Scientist: The target is an archaeal DHHA1 domain-containing protein.

Target sequence: MEEATAVIQEYRKTITKYLRWVTEKPGRLEELESIYVVRGDGFIDEKVLSPVCSILSTTLTQLGKPIIAYATISGEDQVKVSSRGSDPLIQKGLNLGDIMQAAAEKYSGRGGGHDVAAGAQVPIKDVESFIKLVNDLVKKQLAGEPIGS

Starting minibinder: SEREKELEKQIEKIRKIAKKLFKSSIENGATAEEAYELTKAALPVFAVILKQRGFSEDEVKKRLKKVLKEIYKMKKEEEKKEFKRKFLLN

Modelled complex:
């Protein structure tokens, strides 16, 4: 009981820590038409990107958009991408697995996952174009349009 | 103005989200202090988004300060419940 309580308390402190981190410096958090973007370059280690994205999604997806976060992979010219949606977004047609796969393939990367949580890996040089494409694909899915053409 | 009406609409939405965040934290076992600190940290996240939408930073901060005062009142009310529960368990 005390061990489980301490774990839950530490988890809440971690959420609070990353909510503060995302607002400490301009450019870490950006809203696009269909998504939120967290730019975790020199701030977020790629090894913890997925937990960080999950933590931030507990707040940001309640504003009605999925969240896309990325971080540079150490020693490579690639970025790791993590994404999170919500059940209401899935009910509107969102499938992040399909979006990550389609967007990453355009930039010779790879991506996939589940409808509510998915990831990708793409070249650093393509990350801004990848983000723009993901934004467009989310818009299509939420409008009821297929994305695989 | 039309811009001010839109800001008030966004603030009202954020007020509801912030209150829900506080209440759900309590329901999941957070203390009043933990729920307050989490909710307080979330308000600047909303402020960043509103600034990017073109709203005045000062006008956003002023309105979110009022939201935070509401959450603080909820914290104080919950602290009274925490004290009562501790007393009854003894």
């Amino acid at each position: 009981m005390e061990e489980a309580t301490a774990v839950i308390q530490e988890y809440r402190k971690t959420i609070t820590k990353y909510l503060r981190w995302v607002t400490e410096k301009p450019g870490r958090l950006e809203e696009l038409e269909s998504i939120y973007v967290v730019r975790g370059d020199g701030f977020i280690d790629e090894k913890v990107l997925s937990p960080v994205c999950s933590i931030l999604s507990t707040t940001l997806t309640q504003l009605g958009k999925p969240i896309i976060a990325y971080a540079t992979i150490s020693g490579e010219d690639q970025v790791k991408v993590s994404s999170r949606g919500s059940d209401p977004l899935i009910q509107k047609g969102l499938n992040l697995g399909d979006i990550m796969q389609a967007a990453a393939e355009k930039y010779s990367g790879r991506g996939g996952g589940h409808d509510v949580a998915a990831g990708a890996q793409v070249p650093i040089k393509d990350v801004e174009s990848f983000i723009k494409l993901v934004n467009d694909l989310v818009k299509k899915q939420l409008a009821g349009e297929p994305i695989g053409s | 103005s039309e811009r001010e009406k839109e800001l008030e609409k966004q603030i009202e939405k954020i007020r509801k989200i912030a209150k829900k965040l506080f209440k759900s934290s309590i329901e999941n076992g957070a203390t009043a202090e933990e729920a307050y600190e989490l909710t307080k940290a979330a308000l600047p996240v909303f402020a960043v988004i509103l600034k990017q939408r073109g709203f005045s930073e000062d006008e956003v901060k002023k309105r979110l300060k009022k939201v935070l005062k509401e959450i603080y009142k909820m914290k104080k009310e919950e602290e009274k419940k925490e004290f009562k529960r501790k007393f009854l368990l003894n």

Colleague: All structures and outcomes here come from computation, not from measurement.

Scientist: What does E34D+V48W do, in the binder's second helix?

Colleague: Predicted binding is much weaker. Asp34 loses the salt bridge Glu34 makes with the target's Arg12. Trp48 leaves Val48's contact with target Thr23 and lies against Leu29, Glu31 and Tyr36, while the binder's grip on target Ile15 and Leu19 loosens. The bulky indole may displace the helix, though the substitutions aren't separated.

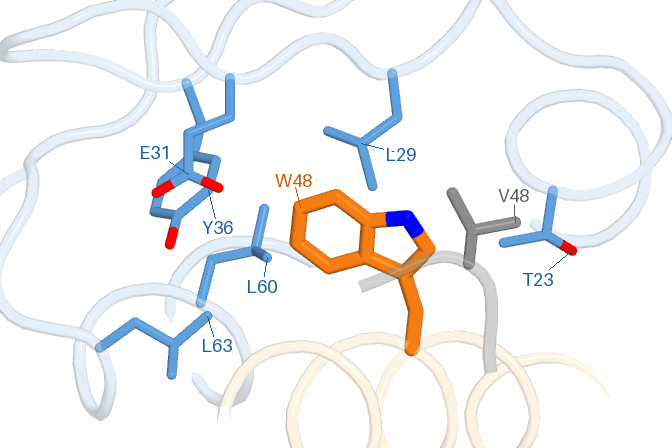
V48W is shown with target Thr23, Leu29, Glu31 and Tyr36, with the old side chain gray, the new one orange and the target blue. In every panel, a dashed line is a polar contact in that particular model; a bond that most other predictions lack is treated as absent in the text.

Scientist: And E37Q+P44I, along the same helix?

Colleague: The pair is predicted to be tolerated, with no real gain. Gln37 trades a salt bridge to the target's Arg20 for a hydrogen bond, and Ile44 rests on target Thr23 as proline does. A neutral polar partner seems enough for that arginine.

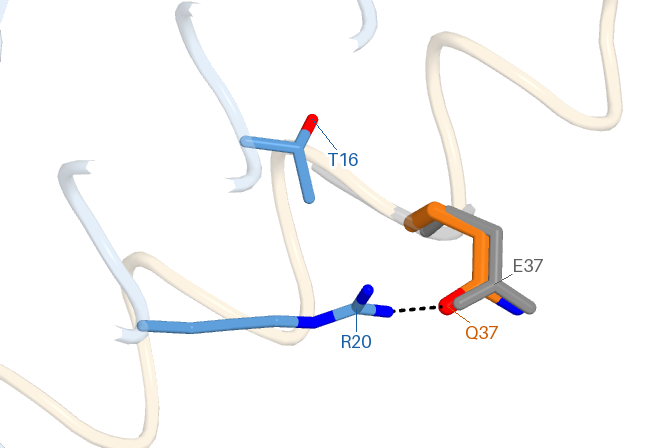
E37Q is shown with target Thr16 and Arg20.

Scientist: What about I17S+S25Q in the first helix?

Colleague: That variant is predicted to bind more tightly and becomes the parent sequence. Ile17 packs against the target's Gln62 and Leu63, whereas Ser17 only grazes that area, and Gln25 now brushes target Arg12. The binder's Leu21 also reaches target Ile55. A smaller residue at 17 may let the helix settle differently, but either substitution could be responsible.

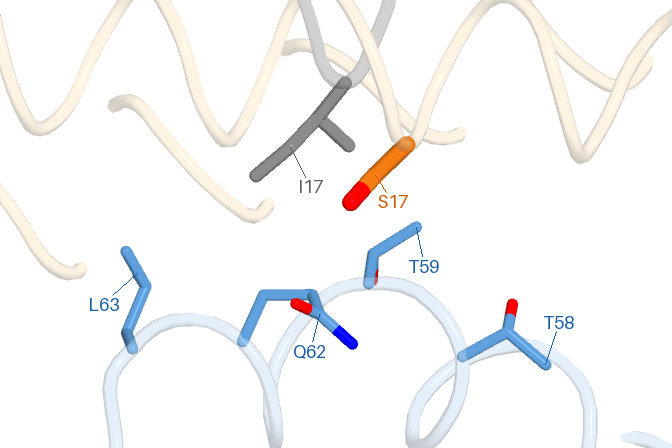
I17S is shown with target Thr58, Thr59, Gln62 and Leu63.

Scientist: Suppose those positions change again, with S17N+Q25M?

Colleague: Predicted binding is essentially unchanged, so the parent sequence stays. Asn17 hydrogen-bonds to the backbone of the target's Thr58 and touches Thr59, and Met25 lies against target Arg12. Both make firmer contacts than their predecessors without any net benefit.

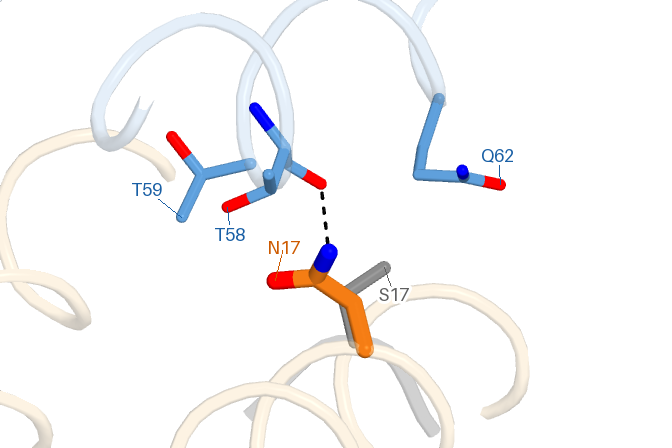
S17N is shown with target Thr58, Thr59 and Gln62.

Scientist: How does A18N+A42M fare, with a substitution in each helix?

Colleague: It outperforms the parent sequence in silico and is carried forward. Ala42 scarcely reaches the target's Leu19, but Met42 packs against both Leu19 and Leu56. Asn18 only skims target Thr59, where alanine has no steady contact. My inference is that the long, flexible methionine fills hydrophobic space between target helices, although Asn18 may contribute.

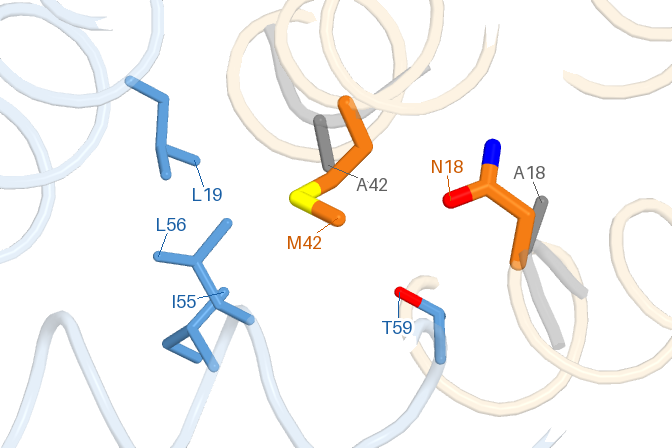
A42M and A18N are shown with target Leu19, Ile55, Leu56 and Thr59.

Scientist: What happens with P44G+F46N in the second helix?

Colleague: This is expected to help, and it becomes the parent sequence. Gly44 gives up most of proline's contact with the target's Thr23. Asn46 replaces phenylalanine's packing on target Thr59 with a hydrogen bond, a natural match for a hydroxyl. The binder's Met42 now also reaches target Ile55 and Thr59, and its Leu38 reaches Thr16. Removing a large ring or a helix-distorting proline might allow a closer fit.

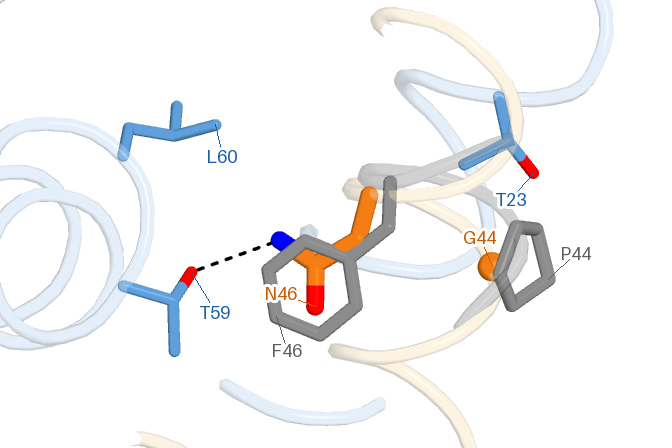
F46N and P44G are shown with target Thr23, Thr59 and Leu60.

Scientist: What of E34R+V48I, which reverses a charge?

Colleague: It performs about like the parent sequence in silico and isn't kept. Arg34 loses the salt bridge to the target's Arg12 but lies along Gln9, Arg12 and Lys13, while the backbone of binder Gly29 and Thr31 hydrogen-bonds to Gln9. Those contacts may compensate. Ile48 preserves valine's packing on target Thr23 and Leu29.

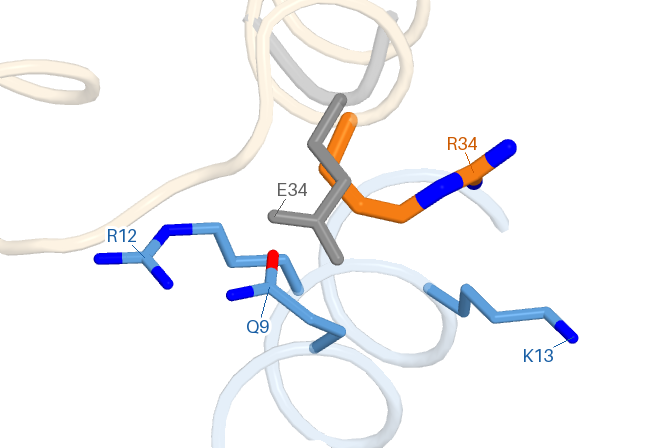
E34R is shown with target Gln9, Arg12 and Lys13.

Scientist: And introducing aspartates with N28D+L38D?

Colleague: That is expected to hurt. At the end of the first helix, Asp28 keeps the backbone hydrogen bond to the target's Arg12. In the second, Leu38's packing on target Ile15, Thr16 and Ile55 gives way to a hydrogen bond from Asp38 to Thr16. Putting a charge on that largely nonpolar surface is the likelier cost.

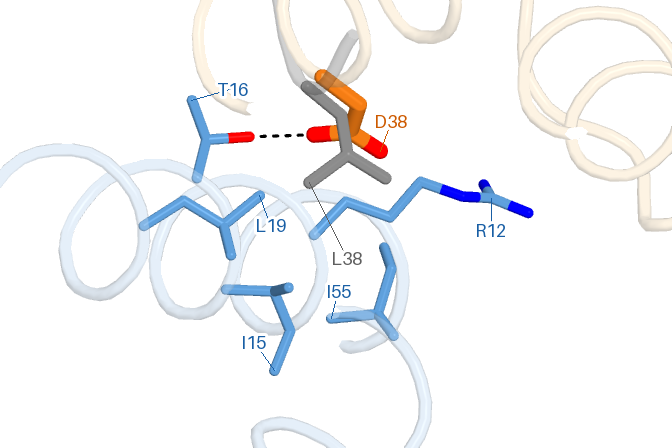
L38D is shown with target Ile15, Thr16, Leu19 and Ile55.

Scientist: What if the side chains stay nonpolar, as in L38V+V45A?

Colleague: The variant is predicted to bind more weakly. Val38 hardly reaches the surface leucine covers. Val45, in the middle of the second helix, sits against the target's Leu19, Thr23, Leu56 and Leu60, while Ala45 makes only glancing contact. This patch appears to need enough bulk as well as hydrophobicity.

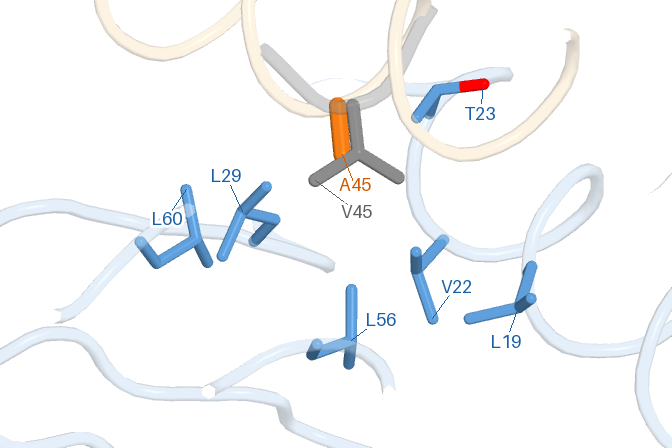
V45A is shown with target Leu19, Thr23, Leu56 and Leu60.

Scientist: How about aromatic rings on that helix, E34Y+A41F?

Colleague: They are predicted to be severely damaging. Tyr34 replaces the salt bridge with packing on the target's Arg12 and a hydrogen bond to its backbone. Ala41 sits against target Leu19, but Phe41 lies on Thr16 and Arg20. Binder Glu37 loses its salt bridge to Arg20, and binder Val45 loses Leu19. The ring at 41 may crowd a close approach between helices, though Tyr34 could share the blame.

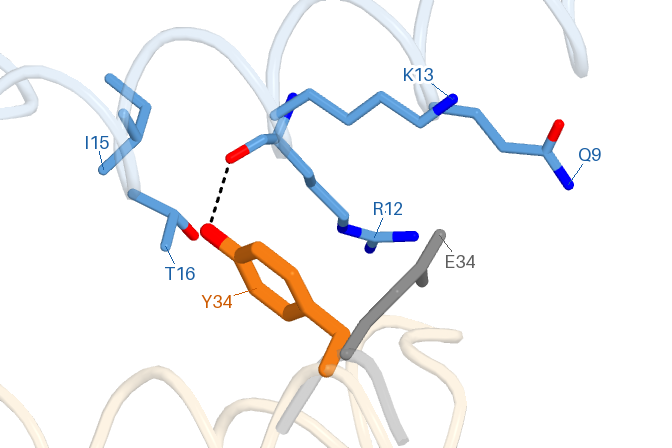
E34Y is shown with target Gln9, Arg12, Lys13 and Thr16.

Scientist: What does S17T+M42L give?

Colleague: Weaker predicted binding. Thr17 keeps serine's contact with the target's Thr59, adds Thr58 and hydrogen-bonds to Gln62. Leu42 retains target Leu19, Leu56 and Thr59 but misses Ile55, and binder Ile14 comes off target Leu63. Leucine may lack methionine's reach, or a branched residue at 17 may shift the first helix.

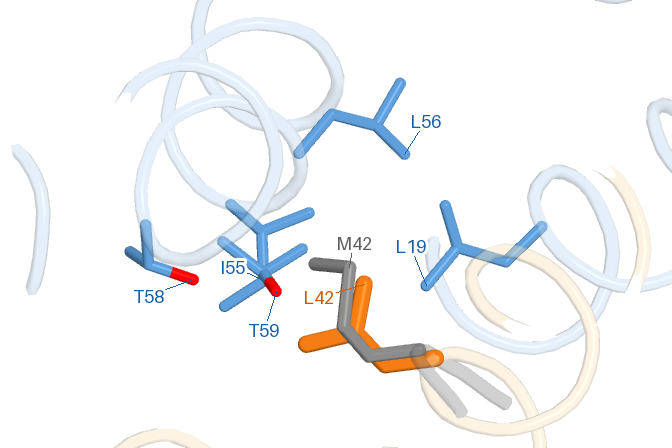
M42L is shown with target Leu19, Ile55, Leu56 and Thr59.

Scientist: And A30Y+E37D?

Colleague: The pair is predicted to be tolerated, leaving the parent sequence in place. In the loop between the binder's helices, Tyr30 rests on the target's Arg12 as alanine does. The shorter Asp37 loses the salt bridge to target Arg20. That bridge looks dispensable, unless the tyrosine or a new hydrogen bond from binder Gly29's backbone to Arg12 offsets its loss.

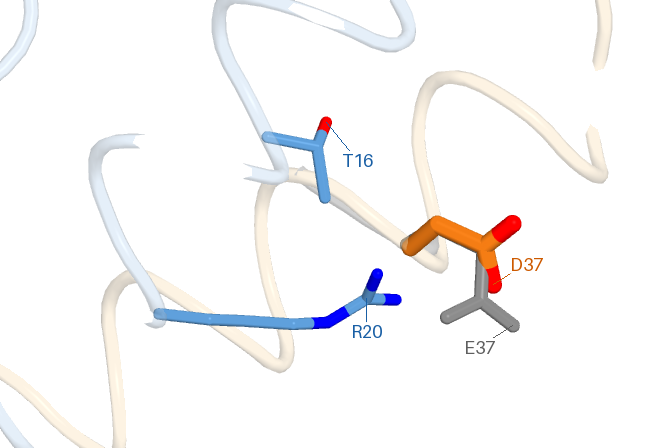
E37D is shown with target Thr16 and Arg20.

Scientist: What about E34K+Q52W, at opposite ends of the second helix's contact face?

Colleague: It underperforms in silico. Lys34 leaves the target's Arg12 for Gln9. Gln52 hydrogen-bonds to the backbone of target Leu29 and Glu31, in a strand, whereas Trp52 merely lies against it. Binder Val45 also loses target Leu19 and Leu60. Since a positive charge at 34 can be accommodated, I suspect the lost strand bonds.

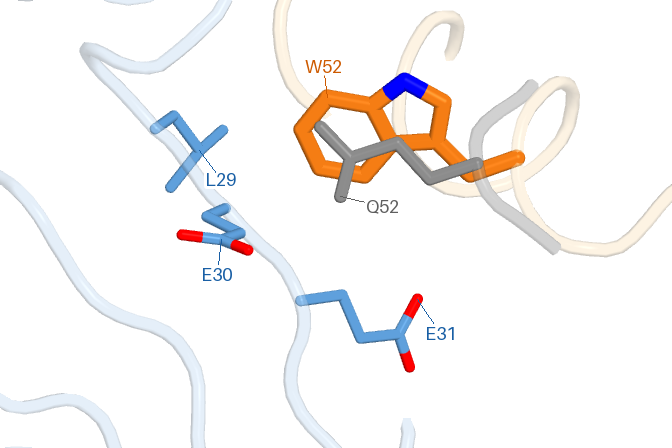
Q52W is shown with target Leu29, Glu30 and Glu31.

Scientist: Back in the first helix, what does K13E+S17A do?

Colleague: It makes no appreciable predicted difference and is set aside. Binder residue 13 only brushes the target's Gln62 and Leu63 with either charge. Ala17 touches target Thr59 just as serine does, suggesting that the hydroxyl is unnecessary.

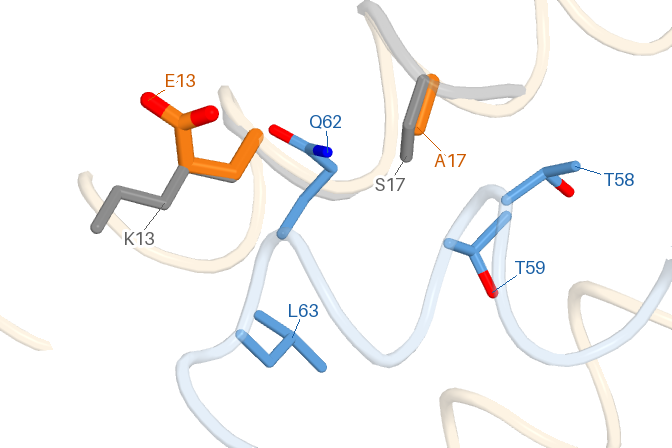
S17A and K13E are shown with target Thr58, Thr59, Gln62 and Leu63.

Scientist: And L21I+Q52E?

Colleague: This combination is expected to hurt. In the first helix, Ile21 packs on the target's Ile55 and Thr58, which leucine only grazes. Glu52 keeps the hydrogen bond to target Glu31's backbone but loses the one to Leu29, and brings a negative charge near Glu31's own. Glutamine's amide can both donate and accept hydrogen bonds without that repulsion, which plausibly explains the difference.

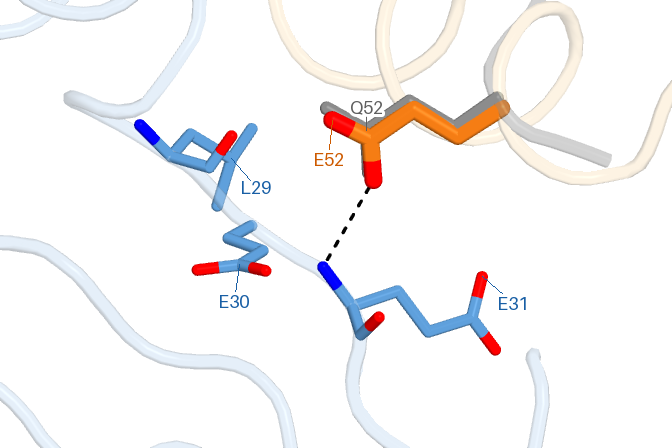
Q52E is shown with target Leu29, Glu30 and Glu31.

Scientist: How does I14L+E34D compare?

Colleague: Predicted binding stays about level, so it isn't adopted. Leu14, in the first helix, keeps the contact with the target's Leu63 and adds Thr59. Asp34 gives up the Arg12 salt bridge and touches target Lys13. With E34D tolerated here, Trp48 looks the likelier problem in E34D+V48W, although the parent sequence differs.

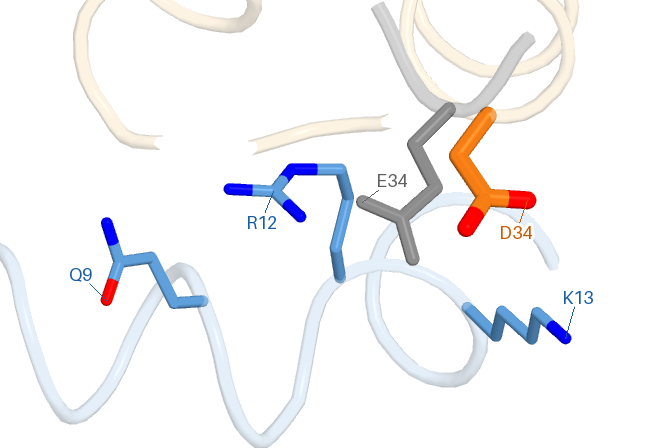
E34D is shown with target Gln9, Arg12 and Lys13.

Scientist: What comes of A32G+N46Q, both in the second helix?

Colleague: The variant is predicted to bind more weakly. Residue 32 has no steady target contact in either form, and Gln46 still hydrogen-bonds to the target's Thr59. Elsewhere, binder Ile14 loses target Leu63 and binder Met42 loses Leu19. Glycine might loosen the helix, or the longer amide might alter the spacing, but the contacts don't settle it.

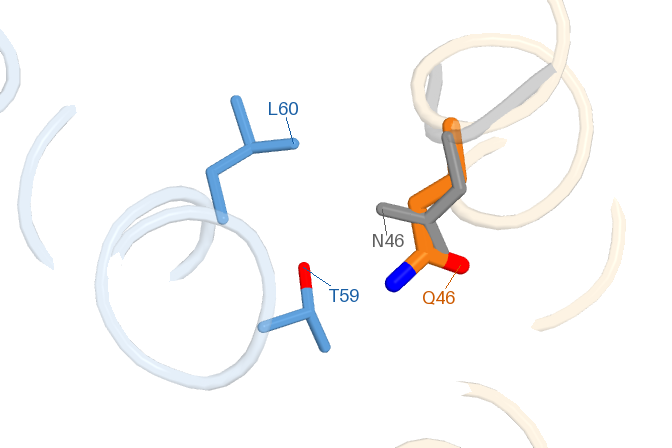
N46Q is shown with target Thr59 and Leu60.

Scientist: And E34R+M42I?

Colleague: That pair is predicted to be damaging. Arg34 again swaps its salt bridge for packing along the target's Gln9, Arg12 and Lys13. Ile42 touches the same target residues as methionine, yet binder Ile14, Leu38 and Val45 each lose some packing. E34R is tolerated alongside V48I, so suspicion falls on isoleucine, whose branch near the backbone may fit less well.

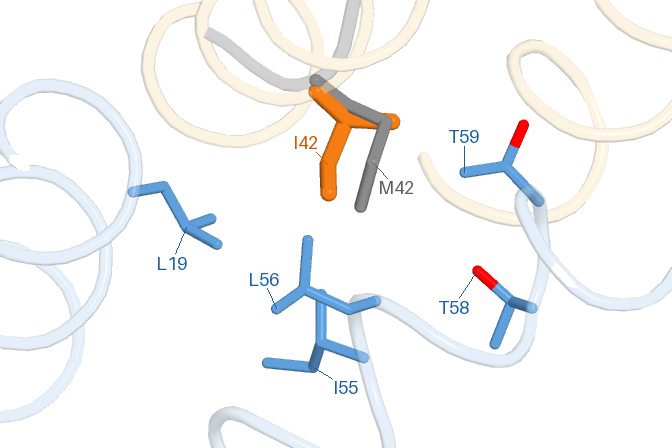
M42I is shown with target Leu19, Ile55, Leu56 and Thr59.

Scientist: What about L21R+E34T?

Colleague: It underperforms badly in silico. Arg21 hydrogen-bonds to the target's Thr58, where leucine makes only light contact. Thr34 trades the salt bridge for packing on target Arg12 and a hydrogen bond to Gln9. Meanwhile, binder Gln10 and Ile14 lose target Leu63, and binder Ser17 loses Thr59. The long, charged arginine may push the first helix away, though its effect isn't isolated.

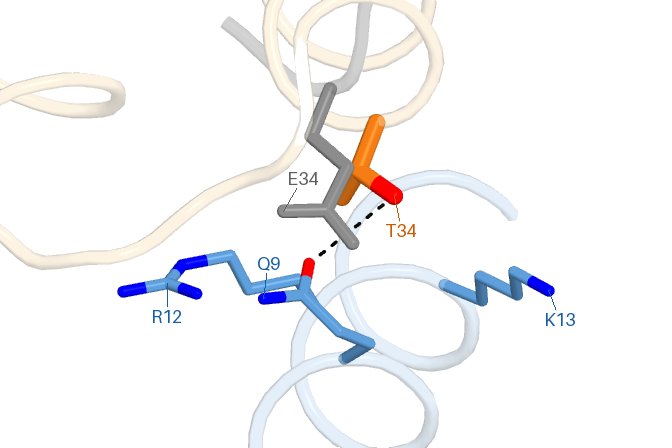
E34T is shown with target Gln9, Arg12 and Lys13.

Scientist: Which design comes out best overall?

Colleague: The one carrying I17S+S25Q, A18N+A42M and P44G+F46N. It is predicted to bind much more tightly than the starting design, with a confidently modelled interface.

Final sequence: SEREKELEKQIEKIRKSNKKLFKSQIENGATAEEAYELTKAMLGVNAVILKQRGFSEDEVKKRLKKVLKEIYKMKKEEEKKEFKRKFLLN

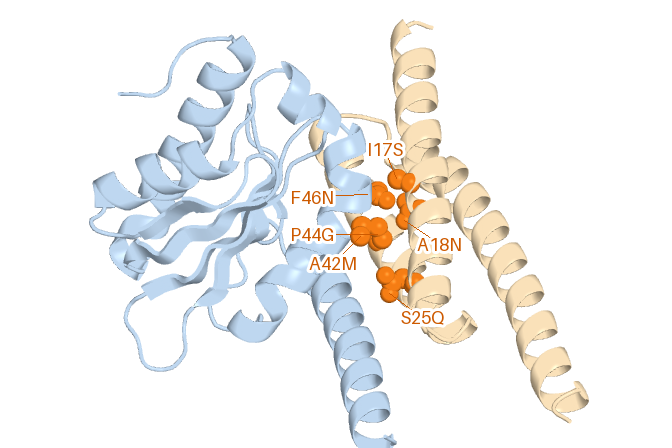
The whole final complex is shown with the target pale blue, the binder pale orange and the side chains that differ from the start as orange spheres.

Scientist: So what does this target want from a binder?

Colleague: The predictions favor a helix laid across the target's Ile15, Leu19, Ile55, Leu56 and Leu60, with binder Leu38, Met42 and Val45 supplying the hydrophobic bulk. Beside them, they favor a small Ala41, valine or isoleucine at 48, and Asn46 bonded to target Thr59. At the target's strands, binder Ile49 packs on Leu29, Glu31 and Tyr36, a neutral Gln52 bonds to the backbone, and Arg53 pairs with Glu31. On the binder's first helix, isoleucine or leucine at 14 covers target Leu63, and serine or alanine suits 17. The salt bridges from binder Glu34 and Glu37 appear replaceable.

Since all substitutions come in pairs, the cautions are inferences. For the binder, the predictions disfavor large rings at 41, 48 or 52, charge at 38 or 52, arginine at 21, shrinking 38 and 45, and branched replacements for Met42. Extra hydrogen bonds at the margins don't seem to make up for disturbed hydrophobic packing.